Mutating a minibinder against a bacterial DUF952 protein

The target is a DUF952 domain-containing protein from bacteria.

Target sequence: MTDFFAFKLLPPEEWTRWRESGTFEGSPVDIADGYIHLSTRDQVRETAAKWFAQVDPTILAMVDLQPLGDLVKWEVSRGGALFPHVYGTIPLGAVAGHSKLRLGPDGKHVFPAGFD

Starting binder sequence: DADRNDIYIKGIERNKETGKVIAHKEFGFEDDDENTYTTPPAKYTFKSLDEMMESLLTALLSSPGTFRIYFDRDGEDILVTTEEELKAMHKILQ

Modelled complex:
């Protein structure tokens, strides 16, 4: 897959620590699995629904995969699809942008306009 | 409105023999408390100018919120926020 960016969903406290320390070592599930889970643009809504239900707000971080280089592995995971996994930490310098996703009236996160 | 996200293209180096492009990039963003964060400048290598522009277009089209791309041309920042403007910049750089 020729994706230049991927997305990390995380609770606000993990985003605060990422900004403060300058590097992201992973959420608890990432640490337990041994790599940092990212989602593609097409995968991230389902990831939010499955793993971040009721987390309001949830931080959506857009990660530039280029500076991560060979740390990025595309591996089969949920539903037989390839997901980008980072075998290492993610420096704040790889973050291209972020947004706060609030829960809407239907209980689902509201993504930025044009994200689809 | 959407969160502010900035890409600063501070310089572009080109290898005429290979077509490779090195972009000098910084990323900026602002949180709810109006704190502004910028990454340290870094060099990003692309196989070609076309590949670099594809990366920037991907950011504009898939971004969480509003991206602003600033190209430094002779000490002036040229703001690009739309696909049409990016295409125009691509043509200028070719």
């Amino acid at each position: 897959m020729t994706d230049f960016f991927a997305f990390k969903l995380l609770p606000p406290e993990e985003w605060t620590r990422w900004r403060e320390s300058g590097t992201f070592e992973g959420s608890p599930v990432d640490i337990a699995d041994g790599y940092i889970h990212l989602s593609t643009r097409d995968q991230v809504r389902e990831t939010a629904a499955k793993w971040f239900a009721q987390v309001d707000p949830t931080i959506l971080a857009m990660v530039d995969l280029q500076p991560l280089g060979d740390l990025v592995k595309w591996e089969v995971s949920r539903g037989g699809a390839l997901f980008p996994h980072v075998y290492g930490t993610i420096p704040l310098g790889a973050v291209a942008g972020h947004s706060k996703l609030r829960l809407g009236p239907d209980g689902k996160h509201v993504f930025p306009a044009g994200f689809d | 409105d959407a969160d502010r996200n900035d890409i600063y293209i501070k310089g572009i180096e080109r290898n005429k023999e290979t077509g490779k492009v090195i972009a000098h990039k910084e990323f900026g963003f602002e949180d709810d408390d109006e704190n502004t964060y910028t990454t340290p400048p870094a060099k990003y290598t692309f196989k070609s100018l076309d590949e670099m522009m594809e990366s920037l277009l991907t950011a504009l089209l898939s971004s969480p919120g509003t991206f602003r791309i600033y190209f430094d041309r002779d000490g002036e920042d040229i703001l690009v926020t739309t696909e049409e403007e990016l295409k125009a910049m691509h043509k200028i750089l070719q």

All structures and changes in binding described here are predictions, not measurements.

1. Upon D3R, the complex is predicted to form about as readily as before. In a binder loop, D3 hydrogen bonds to target S99 and the backbone of K100, whereas arginine only grazes target H98 and S99. Those bonds seem dispensable in the starting design, which remains the baseline.

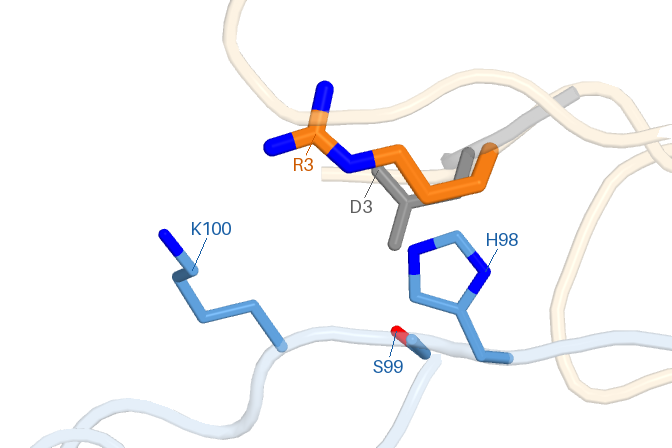
D3R near target H98, S99 and K100, with the old side chain gray, the new one orange and target residues blue. Here and below, any dashes link polar atoms that lie close in one sampled model; some don't hold up in repeat predictions, and the text doesn't count them.

2. What T58I produces is essentially unaltered predicted binding. On the binder's helix, isoleucine keeps threonine's contact with target F5 and adds F4. Hydrogen bonds to target S99 and R19 disappear elsewhere, perhaps offsetting the extra nonpolar contact, and T58 stays.

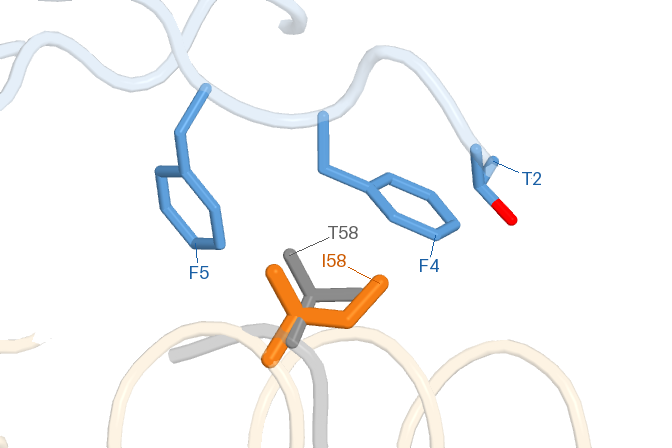
T58I beside target T2, F4 and F5.

3. The N5V variant's predicted affinity sinks below the baseline. In strand 1, N5 rests against target G97 and hydrogen bonds to the backbone of H98. A valine side chain cannot make that bond, a plausible cause, although the variant cannot be placed reliably on the target.

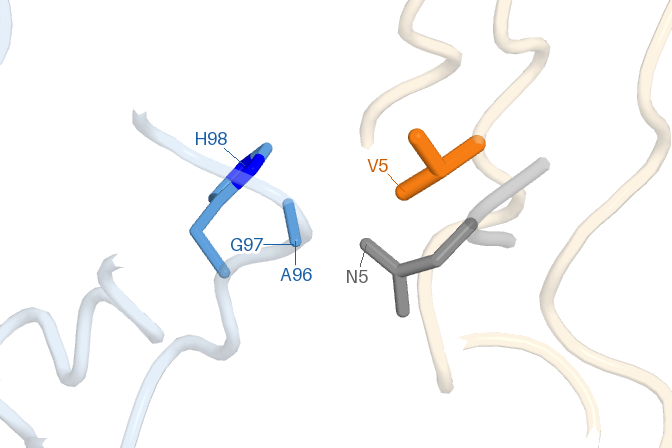
N5V beside target A96, G97 and H98.

4. Upon T45H, the modelled complex forms about as readily. This strand 3 position goes from brushing target Q66 to hydrogen bonding with it through the binder's backbone. The bond brings no evident benefit, and T45 stays.

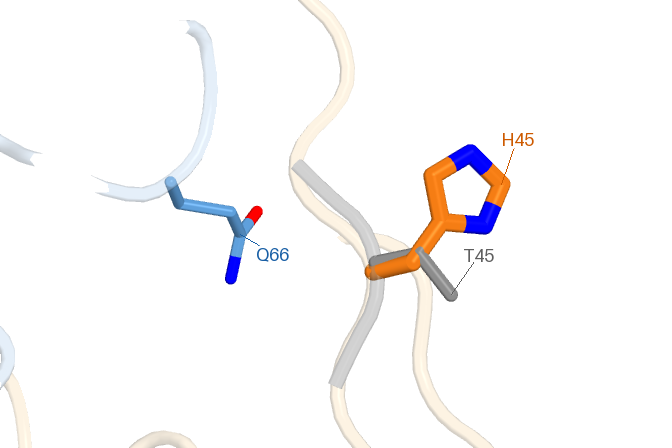
T45H beside target Q66.

5. S63F produces far tighter predicted binding and becomes the baseline. The small loop serine hardly reaches target M62, but phenylalanine lies against L60, M62, G97, H98, S99, P112 and F115. The ring probably fills a largely hydrophobic pocket, burying enough surface to outweigh losses elsewhere, including the hydrogen bond from binder Y37 to target R19.

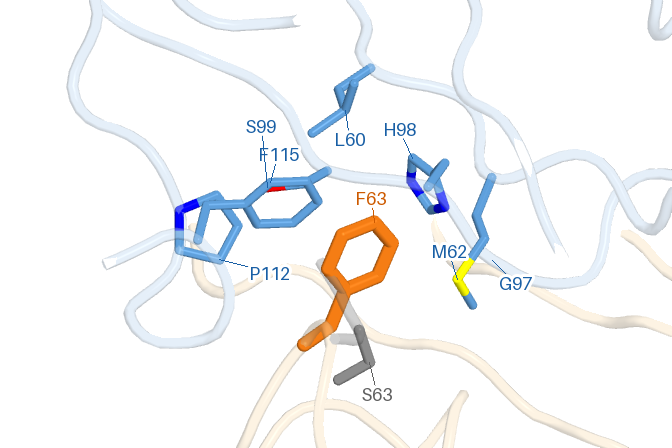
S63F among target L60, M62, H98, P112 and F115.

6. The F29R variant's computed affinity falls below the baseline. In strand 2, F29 contacts target W15, R19 and H98, of which arginine keeps only H98. Losing aromatic packing and bringing a positive charge near target R19 may both count against it.

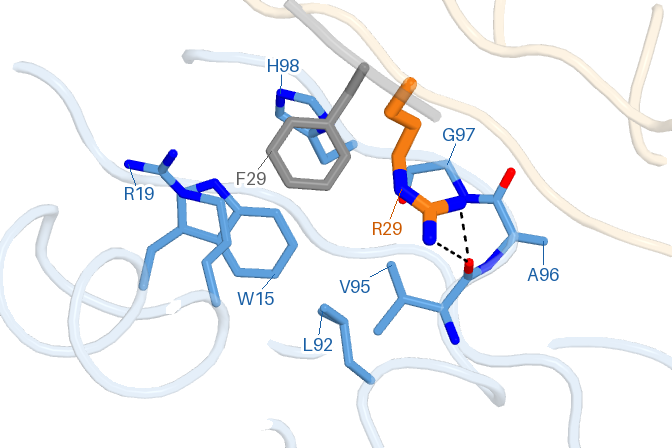
F29R near target W15, R19, L92 and H98.

7. Upon Y37H, Y44N and F46Y together, all in strand 3, the complex is predicted to form more readily, and all three are carried forward. H37 gives up tyrosine's contact with target R19. N44 only skims target D64, P67 and G93, losing Y44's packing and its hydrogen bond to the G93 backbone, while Y46 settles against target Q66. Elsewhere, binder D3 gains a salt bridge to target K100, and binder K25 loses one to target D64. These mixed changes neither explain the gain nor single out a mutation.

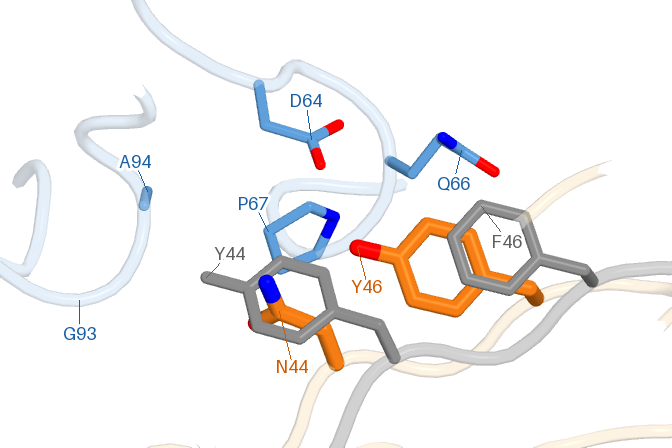
Y44N and F46Y near target D64, Q66, P67 and G93.

8. What F67N produces is weaker predicted binding. In strand 4, a ring lightly touching target A96 and G97 gives way to an amide bonded to the A96 backbone. The new hydrogen bond may not repay the cost of stripping water from a polar group.

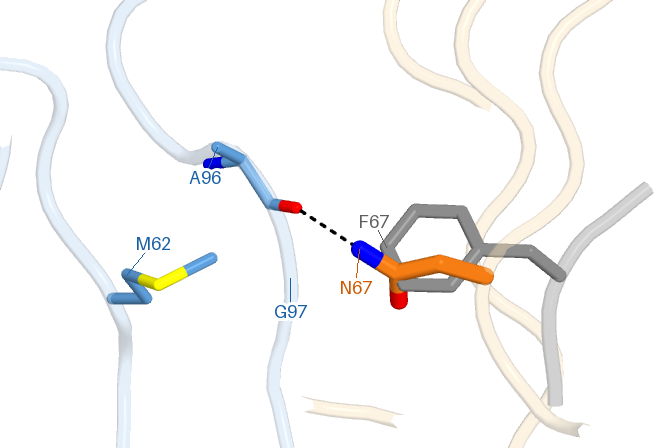
F67N near target M62, A96 and G97.

9. The D3N variant's affinity is expected to drop below the baseline. The neutral amide keeps the hydrogen bond to the backbone of target K100, but loses the salt bridge and the contacts with target S99. That bridge was absent in round 1, which may be why replacing D3 was tolerated there.

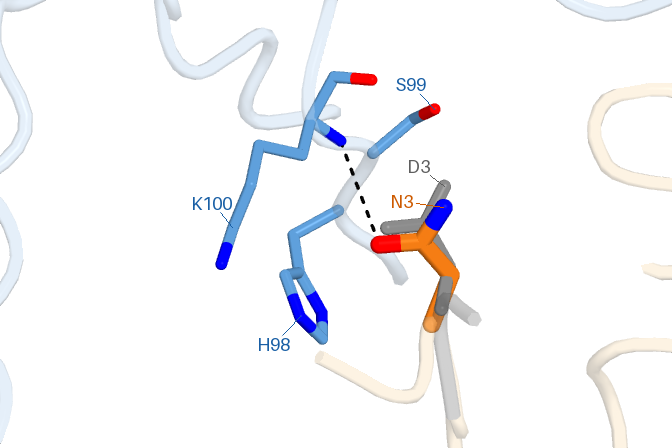
D3N beside target H98, S99 and K100.

10. Upon N5L, S55L and S62M, the modelled complex forms far less readily. L5 forfeits asparagine's hydrogen bonds to target H98. On the helix, L55 presses closer to target F5 and D64, while the methionine trades serine's hydrogen bond to target R41 for contact with F7 and F115. Binder D3 also loses its hydrogen bonds. Added packing apparently cannot replace these polar links, though no single mutation can be blamed.

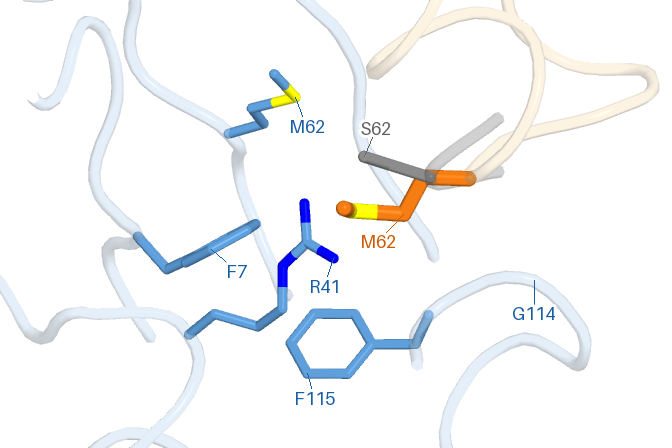
Binder S62M among target F7, R41, M62 and F115.

11. F27V produces tighter predicted binding and joins the baseline. In strand 2, the phenylalanine only skirts target W15, V95, G97 and H98, whereas valine sits against G93. Binder F29 gains contact with target W15 and L92, and binder K25 regains its salt bridge. Valine suits a strand, and its smaller size may let the neighboring ring seat better.

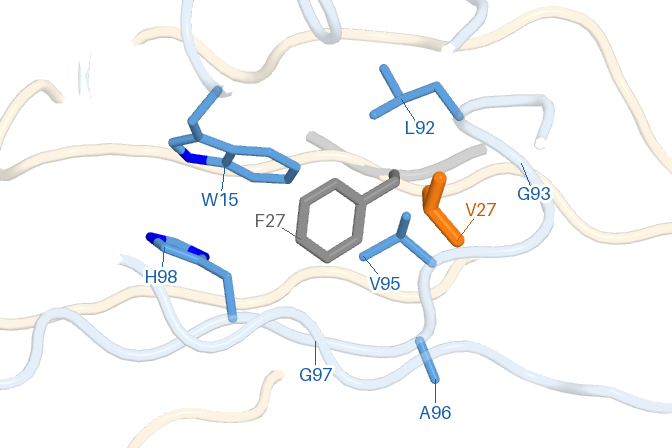
F27V near target W15, L92, G93 and V95.

12. With I7H, S62Y and F63Y, predicted affinity sinks far below the baseline. H7, in strand 1, gains a hydrogen bond to the backbone of target A96, and Y62 keeps the bond to target R41 while adding F7 and F115. Y63, however, bonds to the backbone of target G97 and loses L60, S99, P112 and F115, and binder D3 loses its hydrogen bonds. A hydroxyl ill suited to the pocket is a likely cause, but crowding by Y62 or an effect of H7 cannot be excluded.

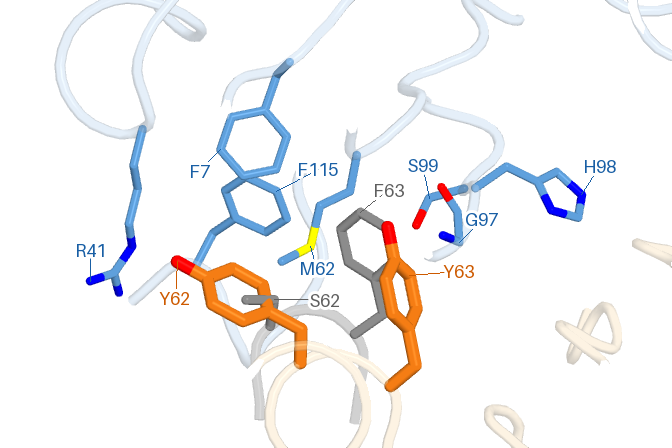
F63Y and S62Y among target F7, R41, M62, G97 and F115.

13. Upon S55M, the complex is expected to form about as readily. Serine on the helix already touches target F4, and methionine extends to F5 as well. The flexible chain seems to fit without adding much, so S55 stays.

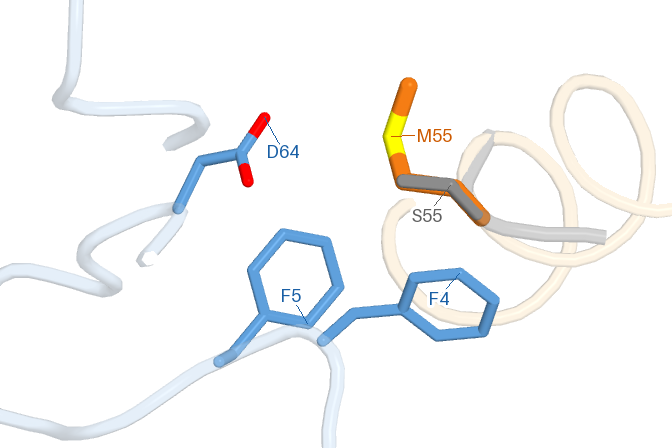
S55M near target F4, F5 and D64.

14. What P40A produces is tighter computed binding, and it is kept. Proline in strand 3 has no lasting target contact, whereas alanine takes over target L92 from binder T39. Binder T38 and A42 now meet target R19 and G93, respectively, and binder N44 hydrogen bonds to target Q66. Proline restricts the backbone and lacks an amide hydrogen, so its removal may let the strand lie better along the target, despite lost polar links to target S99 and D64.

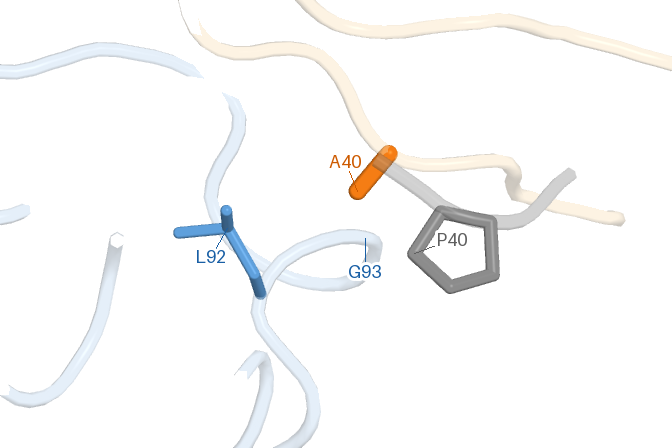
P40A beside target L92 and G93.

15. The E30Y variant's predicted affinity stays roughly level with the baseline. Both side chains at this strand 2 position merely graze target H98, so the ring presumably finds little to bury. E30 stays.

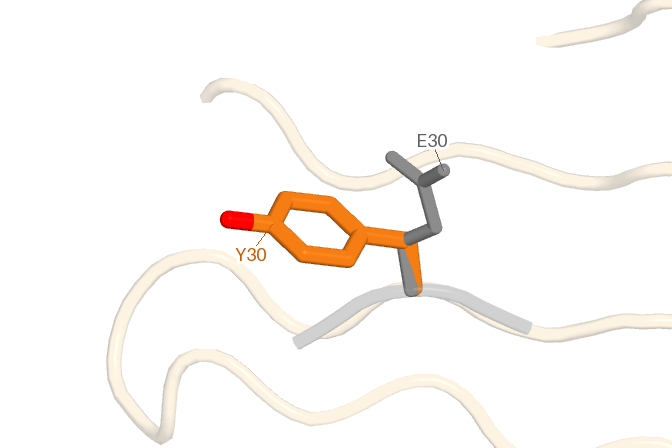
E30Y, with no target residue close enough to be drawn.

16. Upon D32A, the modelled complex forms about as readily, and the baseline is unchanged. This loop aspartate pairs with target K100 in the starting design, but by this round neither it nor alanine holds a steady contact, leaving little to lose.

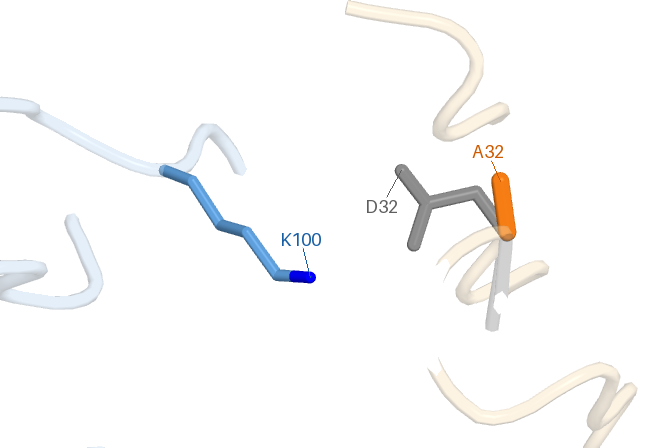
D32A near target K100.

17. S55Y produces weaker predicted binding. Tyrosine keeps target F4, adds F5 and hydrogen bonds to D64, but binder D3 and T38 lose packing elsewhere. Since methionine is tolerated here, the rigid ring may shift the binder in a way that a flexible chain does not.

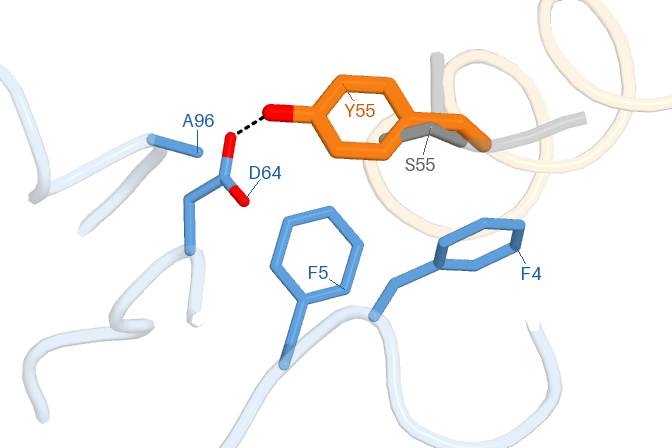
S55Y near target F4, F5, D64 and A96.

18. With N5T, F29L and A42Y, computed affinity falls below the baseline. T5 lacks the hydrogen bonds to target H98, and L29 keeps most of phenylalanine's partners but loses target G97. In strand 3, Y42 adds target P67 and A94, while elsewhere binder F67 loses target M62 and G97. The result fits the earlier replacements of N5, although this round does not isolate that mutation.

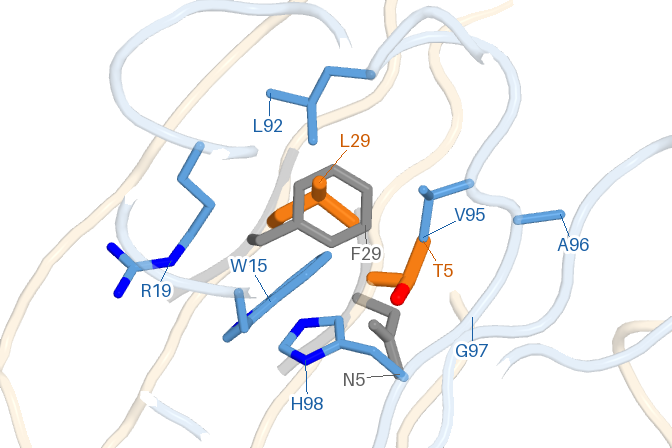
F29L and N5T near target W15, L92, G97 and H98.

19. Upon Y46F, the complex is predicted to form about as readily, and Y46 stays. This strand 3 tyrosine only brushes target D64, and phenylalanine makes no persistent contact. The hydroxyl introduced in round 7 therefore seems unimportant in this baseline.

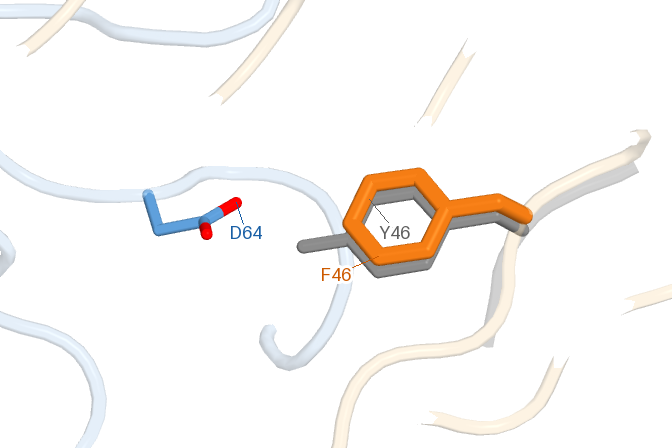
Y46F near target D64.

The best design is the baseline from round 14, carrying F27V, Y37H, P40A, Y44N, F46Y and S63F. It is predicted to bind far better than the start, with a confidently modelled interface.

Final binder sequence: DADRNDIYIKGIERNKETGKVIAHKEVGFEDDDENTHTTAPAKNTYKSLDEMMESLLTALLSFPGTFRIYFDRDGEDILVTTEEELKAMHKILQ

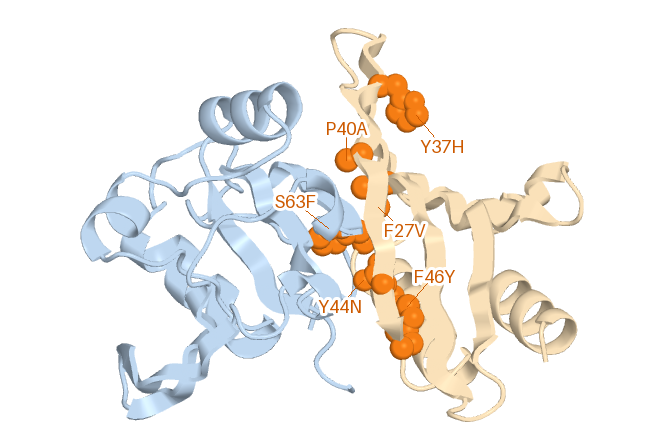
The final complex, with the target pale blue, the binder pale orange and side chains that differ from the start as orange spheres.

Above all, the predictions favor phenylalanine at binder position 63, in the pocket lined by target L60, M62, P112 and F115. They also favor binder N5, hydrogen bonded to target H98, and nonpolar rings at 29 and 67, against target W15 and L92 and target M62 and A96, respectively. Compact residues, valine at 27 and alanine at 40, suit the surface at target L92 and G93. Binder D3 is worth keeping near target K100, as is binder S62, bonded to target R41, though the serine is only ever replaced alongside other mutations.

The predictions argue against replacing binder N5, putting arginine at 29 or asparagine at 67, placing tyrosine at 55 and, less certainly, adding a hydroxyl at 63. Extra nonpolar contact with target F4 and F5 brings no clear predicted gain.